Fitting a minibinder to a Chloroflexota response regulator

A binder for this site had to cover exposed methionine, leucine and proline side chains while accommodating the charged and hydrogen-bonding groups around them. The target was a response regulator from an unclassified Chloroflexota bacterium, possibly a single domain of that protein.

Target sequence: MESKARRNAGASAASQAAQADEDLVDVLLVEDDPSVLEMYRLKLELDGYRVNTALDGEEGLKKASDLKPDIIFLDIRLPKMDGLEVLRKLRAQDKTREIPVIILSNYDEEDLVARGLRLGAHEYLIKARTTPTSLSEGIEDWLKE

Starting minibinder, 76 residues: SFPAQEADINKQLKENYKKAKKLGVSDELLSSFIDRYYPLKMQFVAAGDDAEKSEAIIQALRDLLAELKAEVKKAQ

In silico complex, binder last:
Amino acid sequence: MESKARRNAGASAASQAAQADEDLVDVLLVEDDPSVLEMYRLKLELDGYRVNTALDGEEGLKKASDLKPDIIFLDIRLPKMDGLEVLRKLRAQDKTREIPVIILSNYDEEDLVARGLRLGAHEYLIKARTTPTSLSEGIEDWLKE
Amino acid sequence: SFPAQEADINKQLKENYKKAKKLGVSDELLSSFIDRYYPLKMQFVAAGDDAEKSEAIIQALRDLLAELKAEVKKAQ
Repeated sequence: MESKARRNAGASAASQAAQADEDLVDVLLVEDDPSVLEMYRLKLELDGYRVNTALDGEEGLKKASDLKPDIIFLDIRLPKMDGLEVLRKLRAQDKTREIPVIILSNYDEEDLVARGLRLGAHEYLIKARTTPTSLSEGIEDWLKE
Repeated sequence: SFPAQEADINKQLKENYKKAKKLGVSDELLSSFIDRYYPLKMQFVAAGDDAEKSEAIIQALRDLLAELKAEVKKAQ
């Protein structure tokens, strides 16, 4: 699978104009704290990603289905539908089953980590140890998986 | 209250970030502000009702805001 992230980086000014909007990597962020969500969004947008956001699990699931983003960052503790249930539903639908999902959570309990990975998350990250820059830098690798 | 103080500082940080970006402050410097803000936000949420921790974090946020304001001033 060819990575869209490679097309967003290192381009000349003329190439950057040709790349505008049409080939951007689409990221969906699902997080219920608006300030945390905005920090990740600001960094990802600074790095040239197109970002869509959701403040709860039901909105997150709907947007993942409608937009079919290239990658999803998903919190566990979400209103309306928790993130593990969102992940389970994404893996059950043909149109979203292959989208990389990175869990980004405050919770580091081994059972929760194991369940997220078993349900098909590509990675389980802890918010306290994951700066917006480190999250952004990981996207290229997660898209190649 | 500490939550009200944090909310006001966050508003000013957002406003000055947008201004800095419009004025051409480098992406590297803008990223550094985002990465310095993020752990303070996490620590503030974790502090809960601990007044001493909350006050220290609020001061750190004020210092970060002052630095961002200084970068905006330099870029004008």

Every structure and every change in binding described here was computed, and none was measured.

In the starting model, the binder's second helix lay across the target helix carrying M39, L42 and L46, and also reached target K127, P132 and T133. The binder's first helix added contacts with target E38 and L42. Each round made one substitution in the current lead, meaning the best design so far, and was judged against it.

Round 1. I34W enlarged a second-helix isoleucine that sat against target M39, L42, K43 and P132. The variant ranked far lower. It could not be placed reliably on the target, so the explanation is an inference: tryptophan was probably too bulky for the space among these residues.

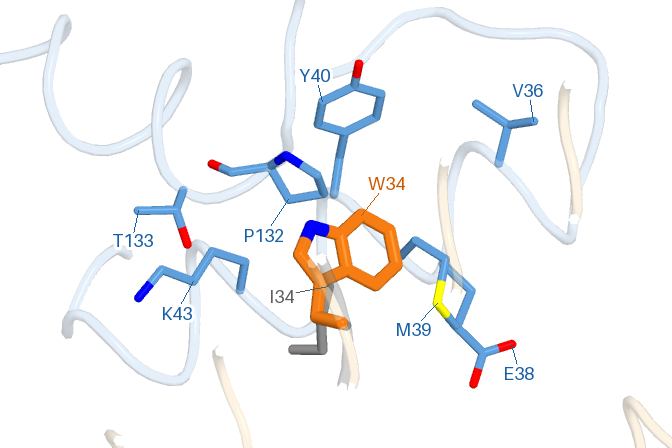
I34W overlaid on the earlier design's pose, with the old side chain in gray, the new one in orange and target residues, including M39, K43 and P132, in blue. The close-ups each come from a single predicted structure, whose polar contacts are dashed; the text goes by what most predictions agree on, which may be fewer bonds.

Round 2. D35N neutralized a second-helix aspartate that hydrogen-bonded to both the backbone and the side chain of target T133. This was predicted to be harmful, and the variant's placement was uncertain. Asparagine has nearly the same shape, which suggests that the charge mattered, perhaps because a carboxylate accepts hydrogen bonds well near the start of a target helix.

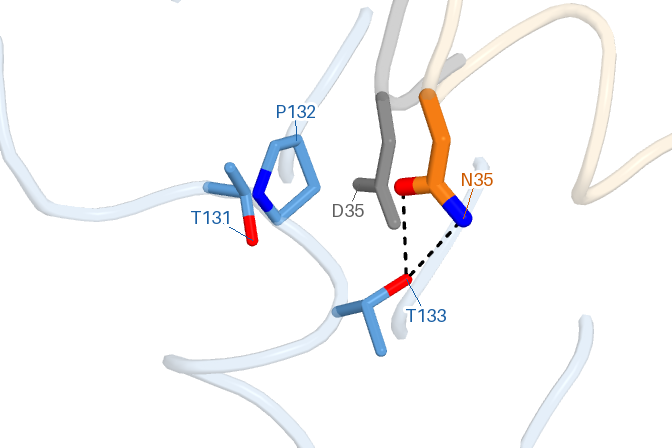
D35N beside target T131, P132 and T133.

Round 3. Y38D replaced a second-helix tyrosine that hydrogen-bonded to target Y40 and rested against Y40, K127 and P132. The variant was expected to be a much weaker binder. No dependable model of the complex emerged, but a short, charged side chain would probably leave the ring's space empty and be costly to bury.

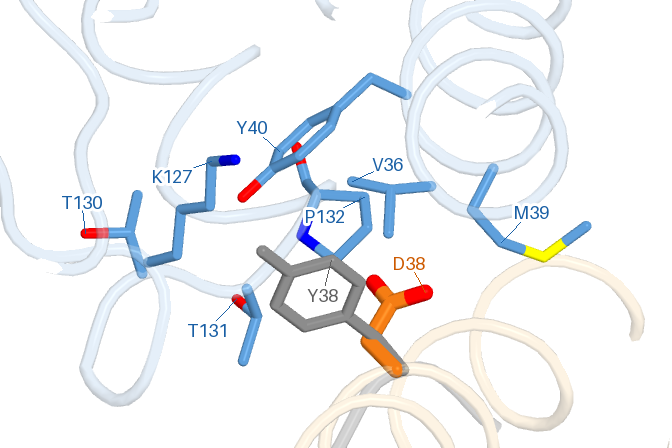
Y38D overlaid on the earlier design's pose, near target Y40, K127 and P132.

Round 4. D35H put histidine in place of the aspartate bonded to target T133. By the score, it was far inferior. The binding arrangement was unresolved, though a larger, mostly neutral ring seems unlikely to reproduce the carboxylate's hydrogen bonds.

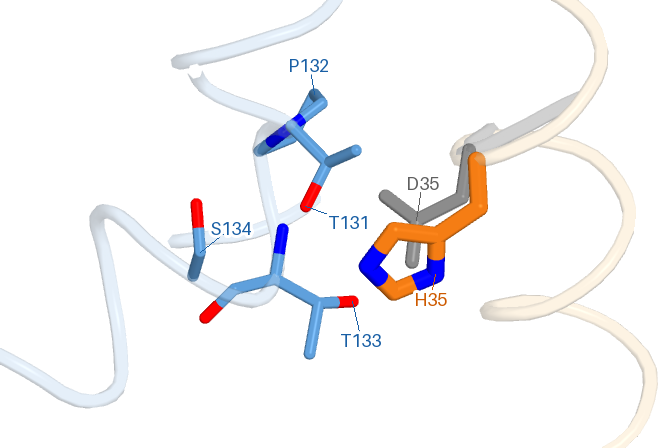
D35H overlaid on the earlier design's pose, near target T131, P132, T133 and S134.

Round 5. Q5L changed a first-helix glutamine that had no consistent contact with the target. The ranking hardly moved, and the substitution was not kept. Leucine also stayed clear of the target. Binder I34 lost contact with target M39, and binder M42 with target V36, at no evident cost.

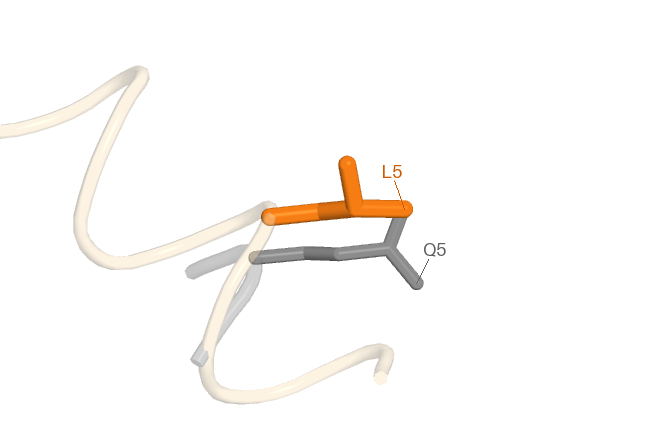
Q5L, with no target residue close enough to draw.

Round 6. I34M exchanged the branched side chain touching target M39, L42, K43 and P132 for a longer, flexible one. The variant was predicted to bind more weakly. Methionine kept the other contacts but missed P132, suggesting that shape mattered here as well as hydrophobicity.

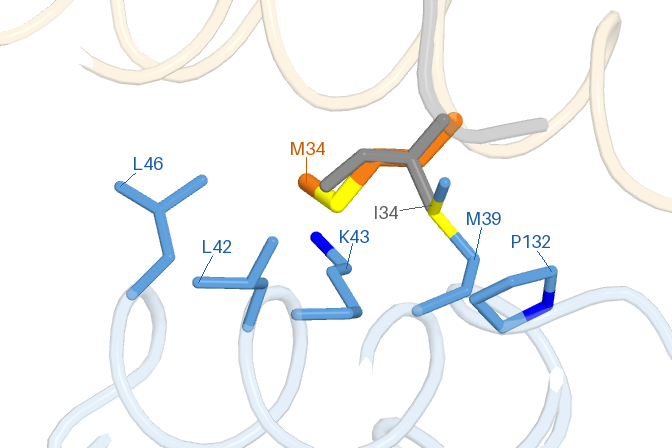
I34M among target M39, L42, K43 and P132.

Round 7. I57A trimmed a third-helix isoleucine that made no lasting target contact. It was predicted to be harmless but offered no gain, so the lead was unchanged. Alanine likewise lay outside the interface, which probably explains the indifference. Elsewhere, binder Y38 picked up target M39, while binder M42 lost target V36.

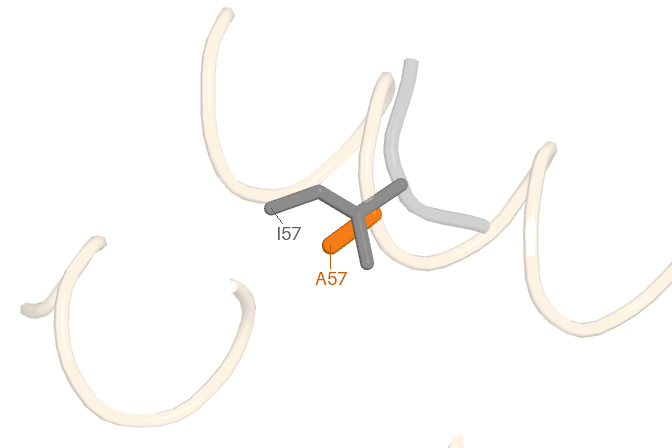
I57A, with no target residue near enough to show.

Round 8. Y38R placed arginine where tyrosine had met target Y40, K127 and P132. This variant ranked lower. Arginine lay against target M39, A128, T131 and P132 and hydrogen-bonded to the backbone of K127 and A128, but lost Y40. Its long side chain apparently replaced some of the ring's packing, more than aspartate could, without matching an aromatic residue.

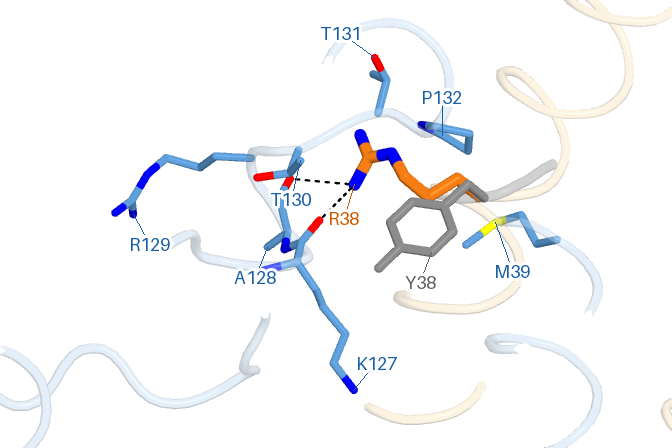
Y38R near target M39, K127, A128, T131 and P132.

Round 9. I34V removed one carbon from the isoleucine lodged among target M39, L42, K43 and P132. Predicted binding weakened. Valine still reached M39 and P132 but no longer L42 or K43. Together with tryptophan and methionine, it pointed to a space closely matched to isoleucine's size and branching.

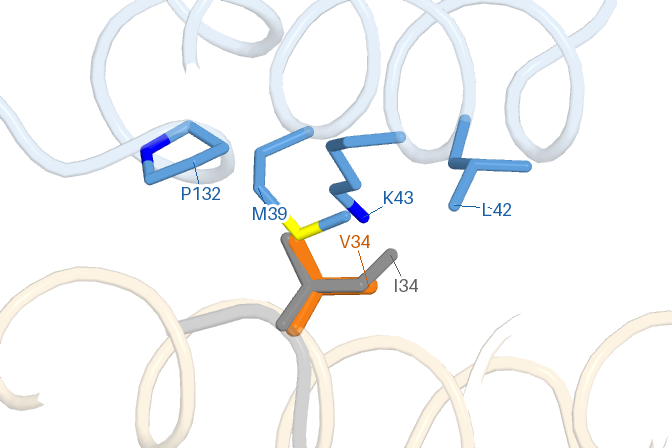
I34V among target M39, L42, K43 and P132.

Round 10. N10S shortened a first-helix asparagine that only grazed target S35. The two designs ranked about level, and the starting design remained the current lead. Serine made no persistent target contact, so the original touch had probably contributed little.

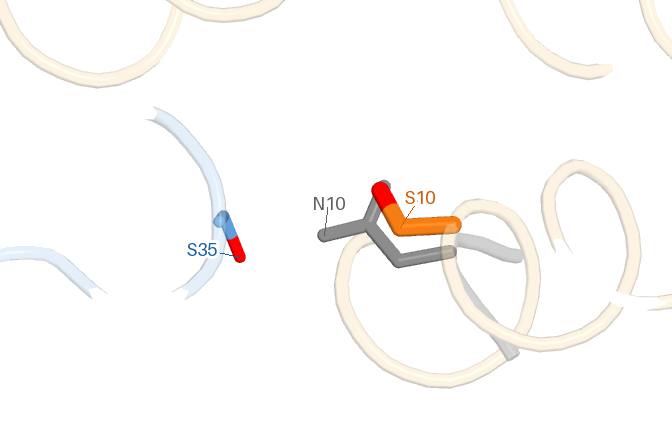
N10S near target S35.

Round 11. L13F introduced an aromatic ring in the first helix, where leucine had made no regular contact with the target. The variant was predicted to bind much more tightly and became the current lead. Phenylalanine reached target M39, probably covering nonpolar surface that leucine could not. Nearby, binder Y38 gained packing against target M39 and lost it against K127, binder I34 lost its M39 contact, and binder K41 gained a hydrogen bond to target S35.

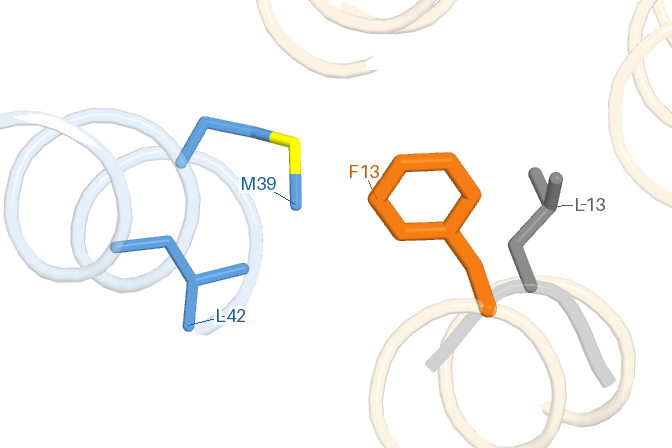
L13F beside target M39 and L42.

Round 12. K18D reversed the charge of a first-helix lysine that lay close to the positively charged target R41. It was superior by the score and was carried forward with F13. Aspartate merely brushed target L42, and binder K14 now also rested against that leucine. No salt bridge to R41 appeared, so relief of charge repulsion was the likelier benefit.

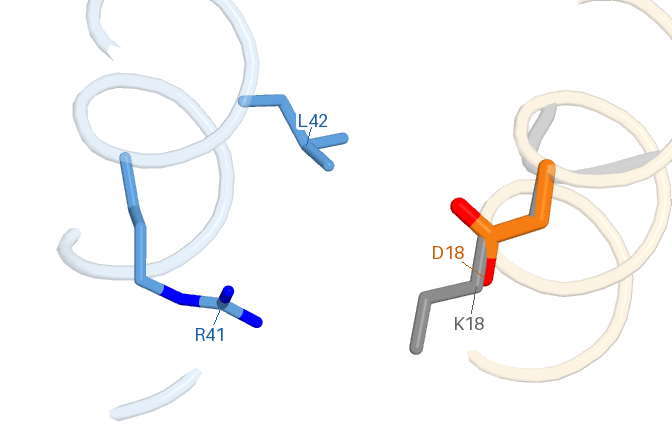
K18D near target R41 and L42.

Round 13. Y38F removed the hydroxyl from a tyrosine that, in the current lead, touched target M39, Y40 and P132 and hydrogen-bonded to Y40 and the K127 backbone. Predicted binding was essentially unchanged, and tyrosine was retained. Phenylalanine preserved the packing without the hydrogen bonds. Set beside aspartate and arginine, this suggested that the ring supplied most of the position's value.

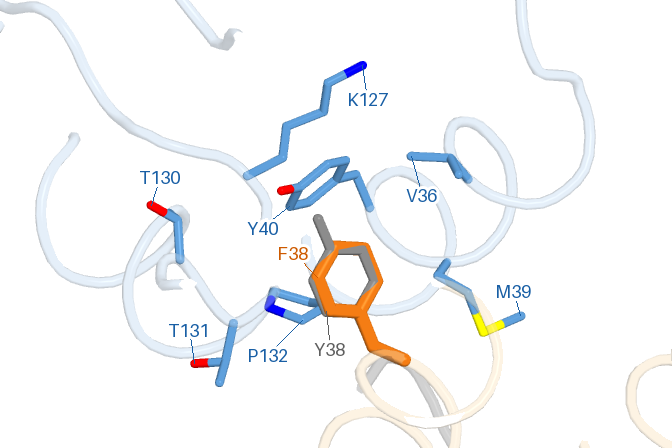
Y38F among target M39, Y40, K127 and P132.

Round 14. F13I swapped the ring lying against target M39 for a branched aliphatic side chain. The substitution was predicted to be very harmful. Isoleucine made no stable target contact, and packing was also lost between binder K14 and target L42, and between binder K41 and target S35. Like leucine, it apparently lacked the reach or flat face needed to engage the methionine.

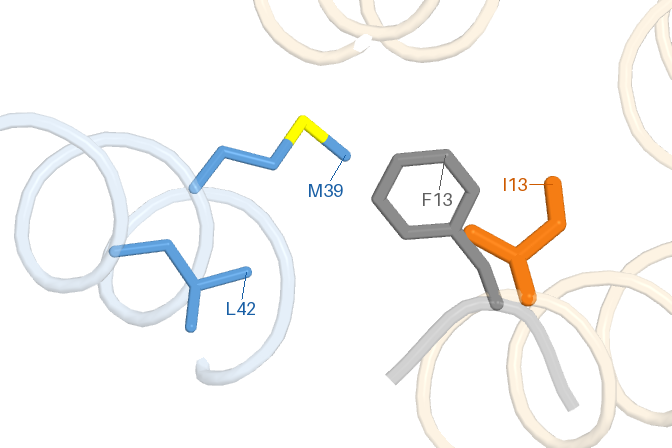
F13I beside target M39 and L42.

Round 15. V45R put a long, positive side chain on the second helix, where valine had only skimmed target D33. The variant ranked about the same and was not adopted. Arginine leaned against D33 and formed a salt bridge with it, but also approached target K127. Repulsion from that lysine, or the cost of stripping water from the charges, may have cancelled the attraction.

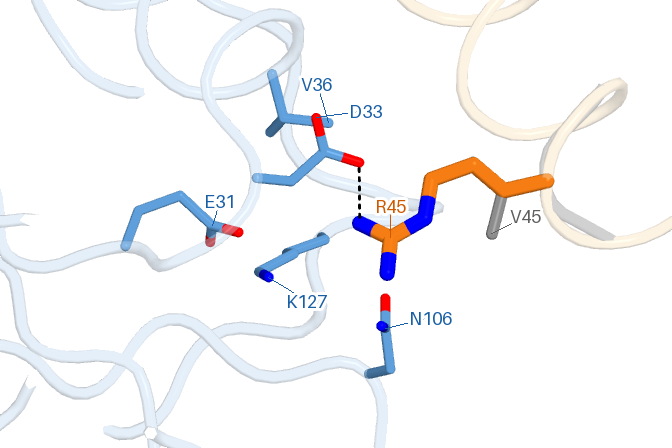
V45R near target D33, N106 and K127.

Round 16. D27K reversed the charge of a second-helix aspartate that touched target L46. The predicted effect was neutral, so the lead kept aspartate. Lysine maintained the L46 contact and added a salt bridge to target D47. Such pairs often yield little at the edge of an interface, where water competes for both partners, and that may have applied here.

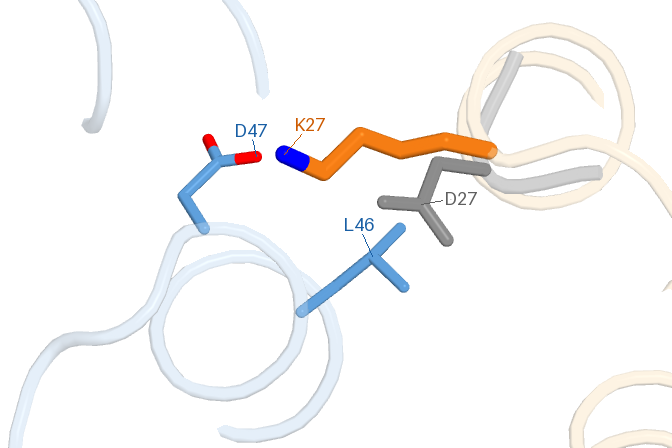
D27K beside target L46 and D47.

Round 17. K14V replaced a first-helix lysine that lay against target E38 and L42, formed a salt bridge with E38 and sat near target R41. The variant was expected to be a stronger binder and became the current lead. Valine kept only the packing against E38. Elsewhere, binder E6 hydrogen-bonded to target S35, binder N10 settled against S35, and binder S31 hydrogen-bonded to target T133. Binder Y38 lost its contact with target M39, and binder K41 its hydrogen bond to S35. Removing another positive charge near R41 may have outweighed the lost salt bridge, although these rearrangements could also have contributed.

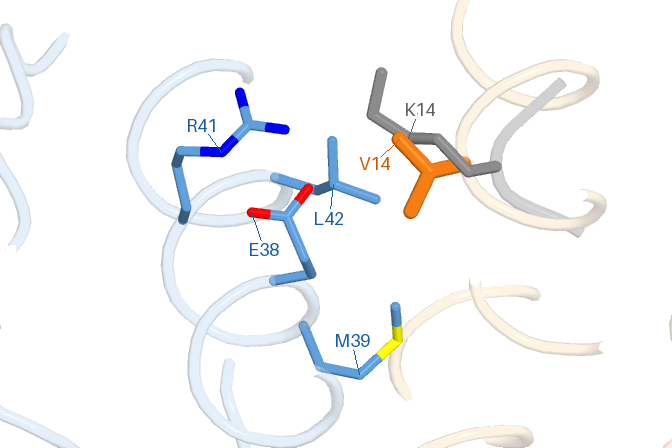
K14V near target E38, M39, R41 and L42.

Round 18. D35R substituted arginine for the aspartate that hydrogen-bonded to the backbone and side chain of target T133. It ranked far below the current lead, and no trustworthy placement was found. As with asparagine and histidine, loss of the carboxylate was the probable cause, here compounded by bulk and opposite charge.

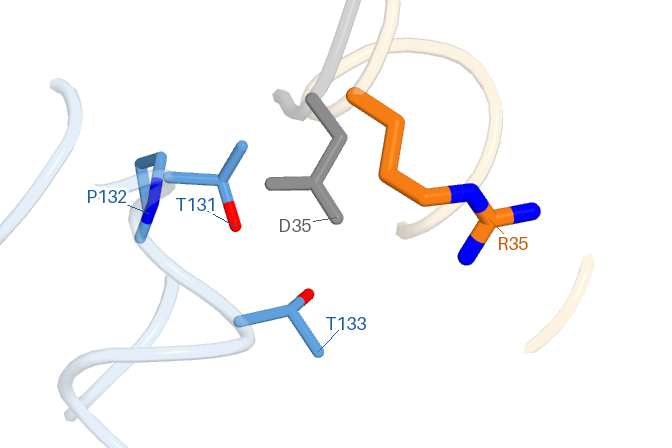
D35R overlaid on the earlier design's pose, near target T131, P132 and T133.

The best design overall was the lead from round 17, carrying L13F, K14V and K18D. It ranked far higher than the start, and its interface was predicted with confidence.

Final sequence: SFPAQEADINKQFVENYDKAKKLGVSDELLSSFIDRYYPLKMQFVAAGDDAEKSEAIIQALRDLLAELKAEVKKAQ

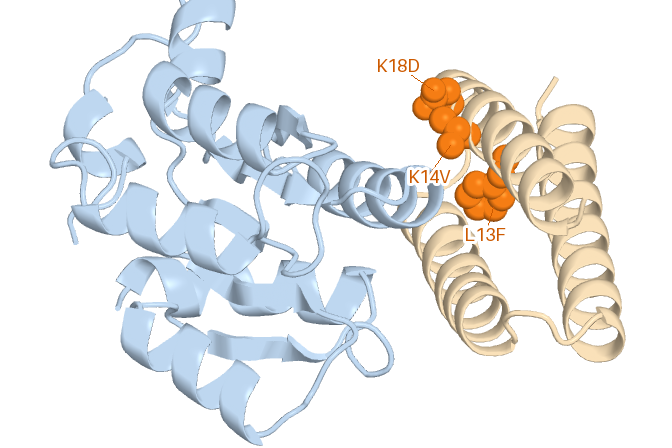
The whole final complex, with the target in pale blue, the binder in pale orange and the side chains changed by L13F, K14V and K18D as orange spheres.

For this target, the predictions favor three anchors on the binder's second helix. Position 34 is best served by isoleucine, fitted among target M39, L42, K43 and P132. Position 35 calls for aspartate to hydrogen-bond with target T133, and position 38 for an aromatic ring, tyrosine or phenylalanine, against target Y40 and P132. On the first helix, they favor phenylalanine at 13 to reach target M39, and side chains without positive charge near target R41, such as valine at 14 and aspartate at 18.

The changes to avoid, by these predictions, are resizing or reshaping binder residue 34, removing the carboxylate at 35, giving up the rings at 13 or 38, and placing lysine beside target R41. Extra salt bridges from binder positions 27 and 45 brought no expected gain, nor did the substitutions at 5, 10 and 57. The favored binder fits the nonpolar patch closely, keeps its aspartate on target T133 and avoids like charges at the rim.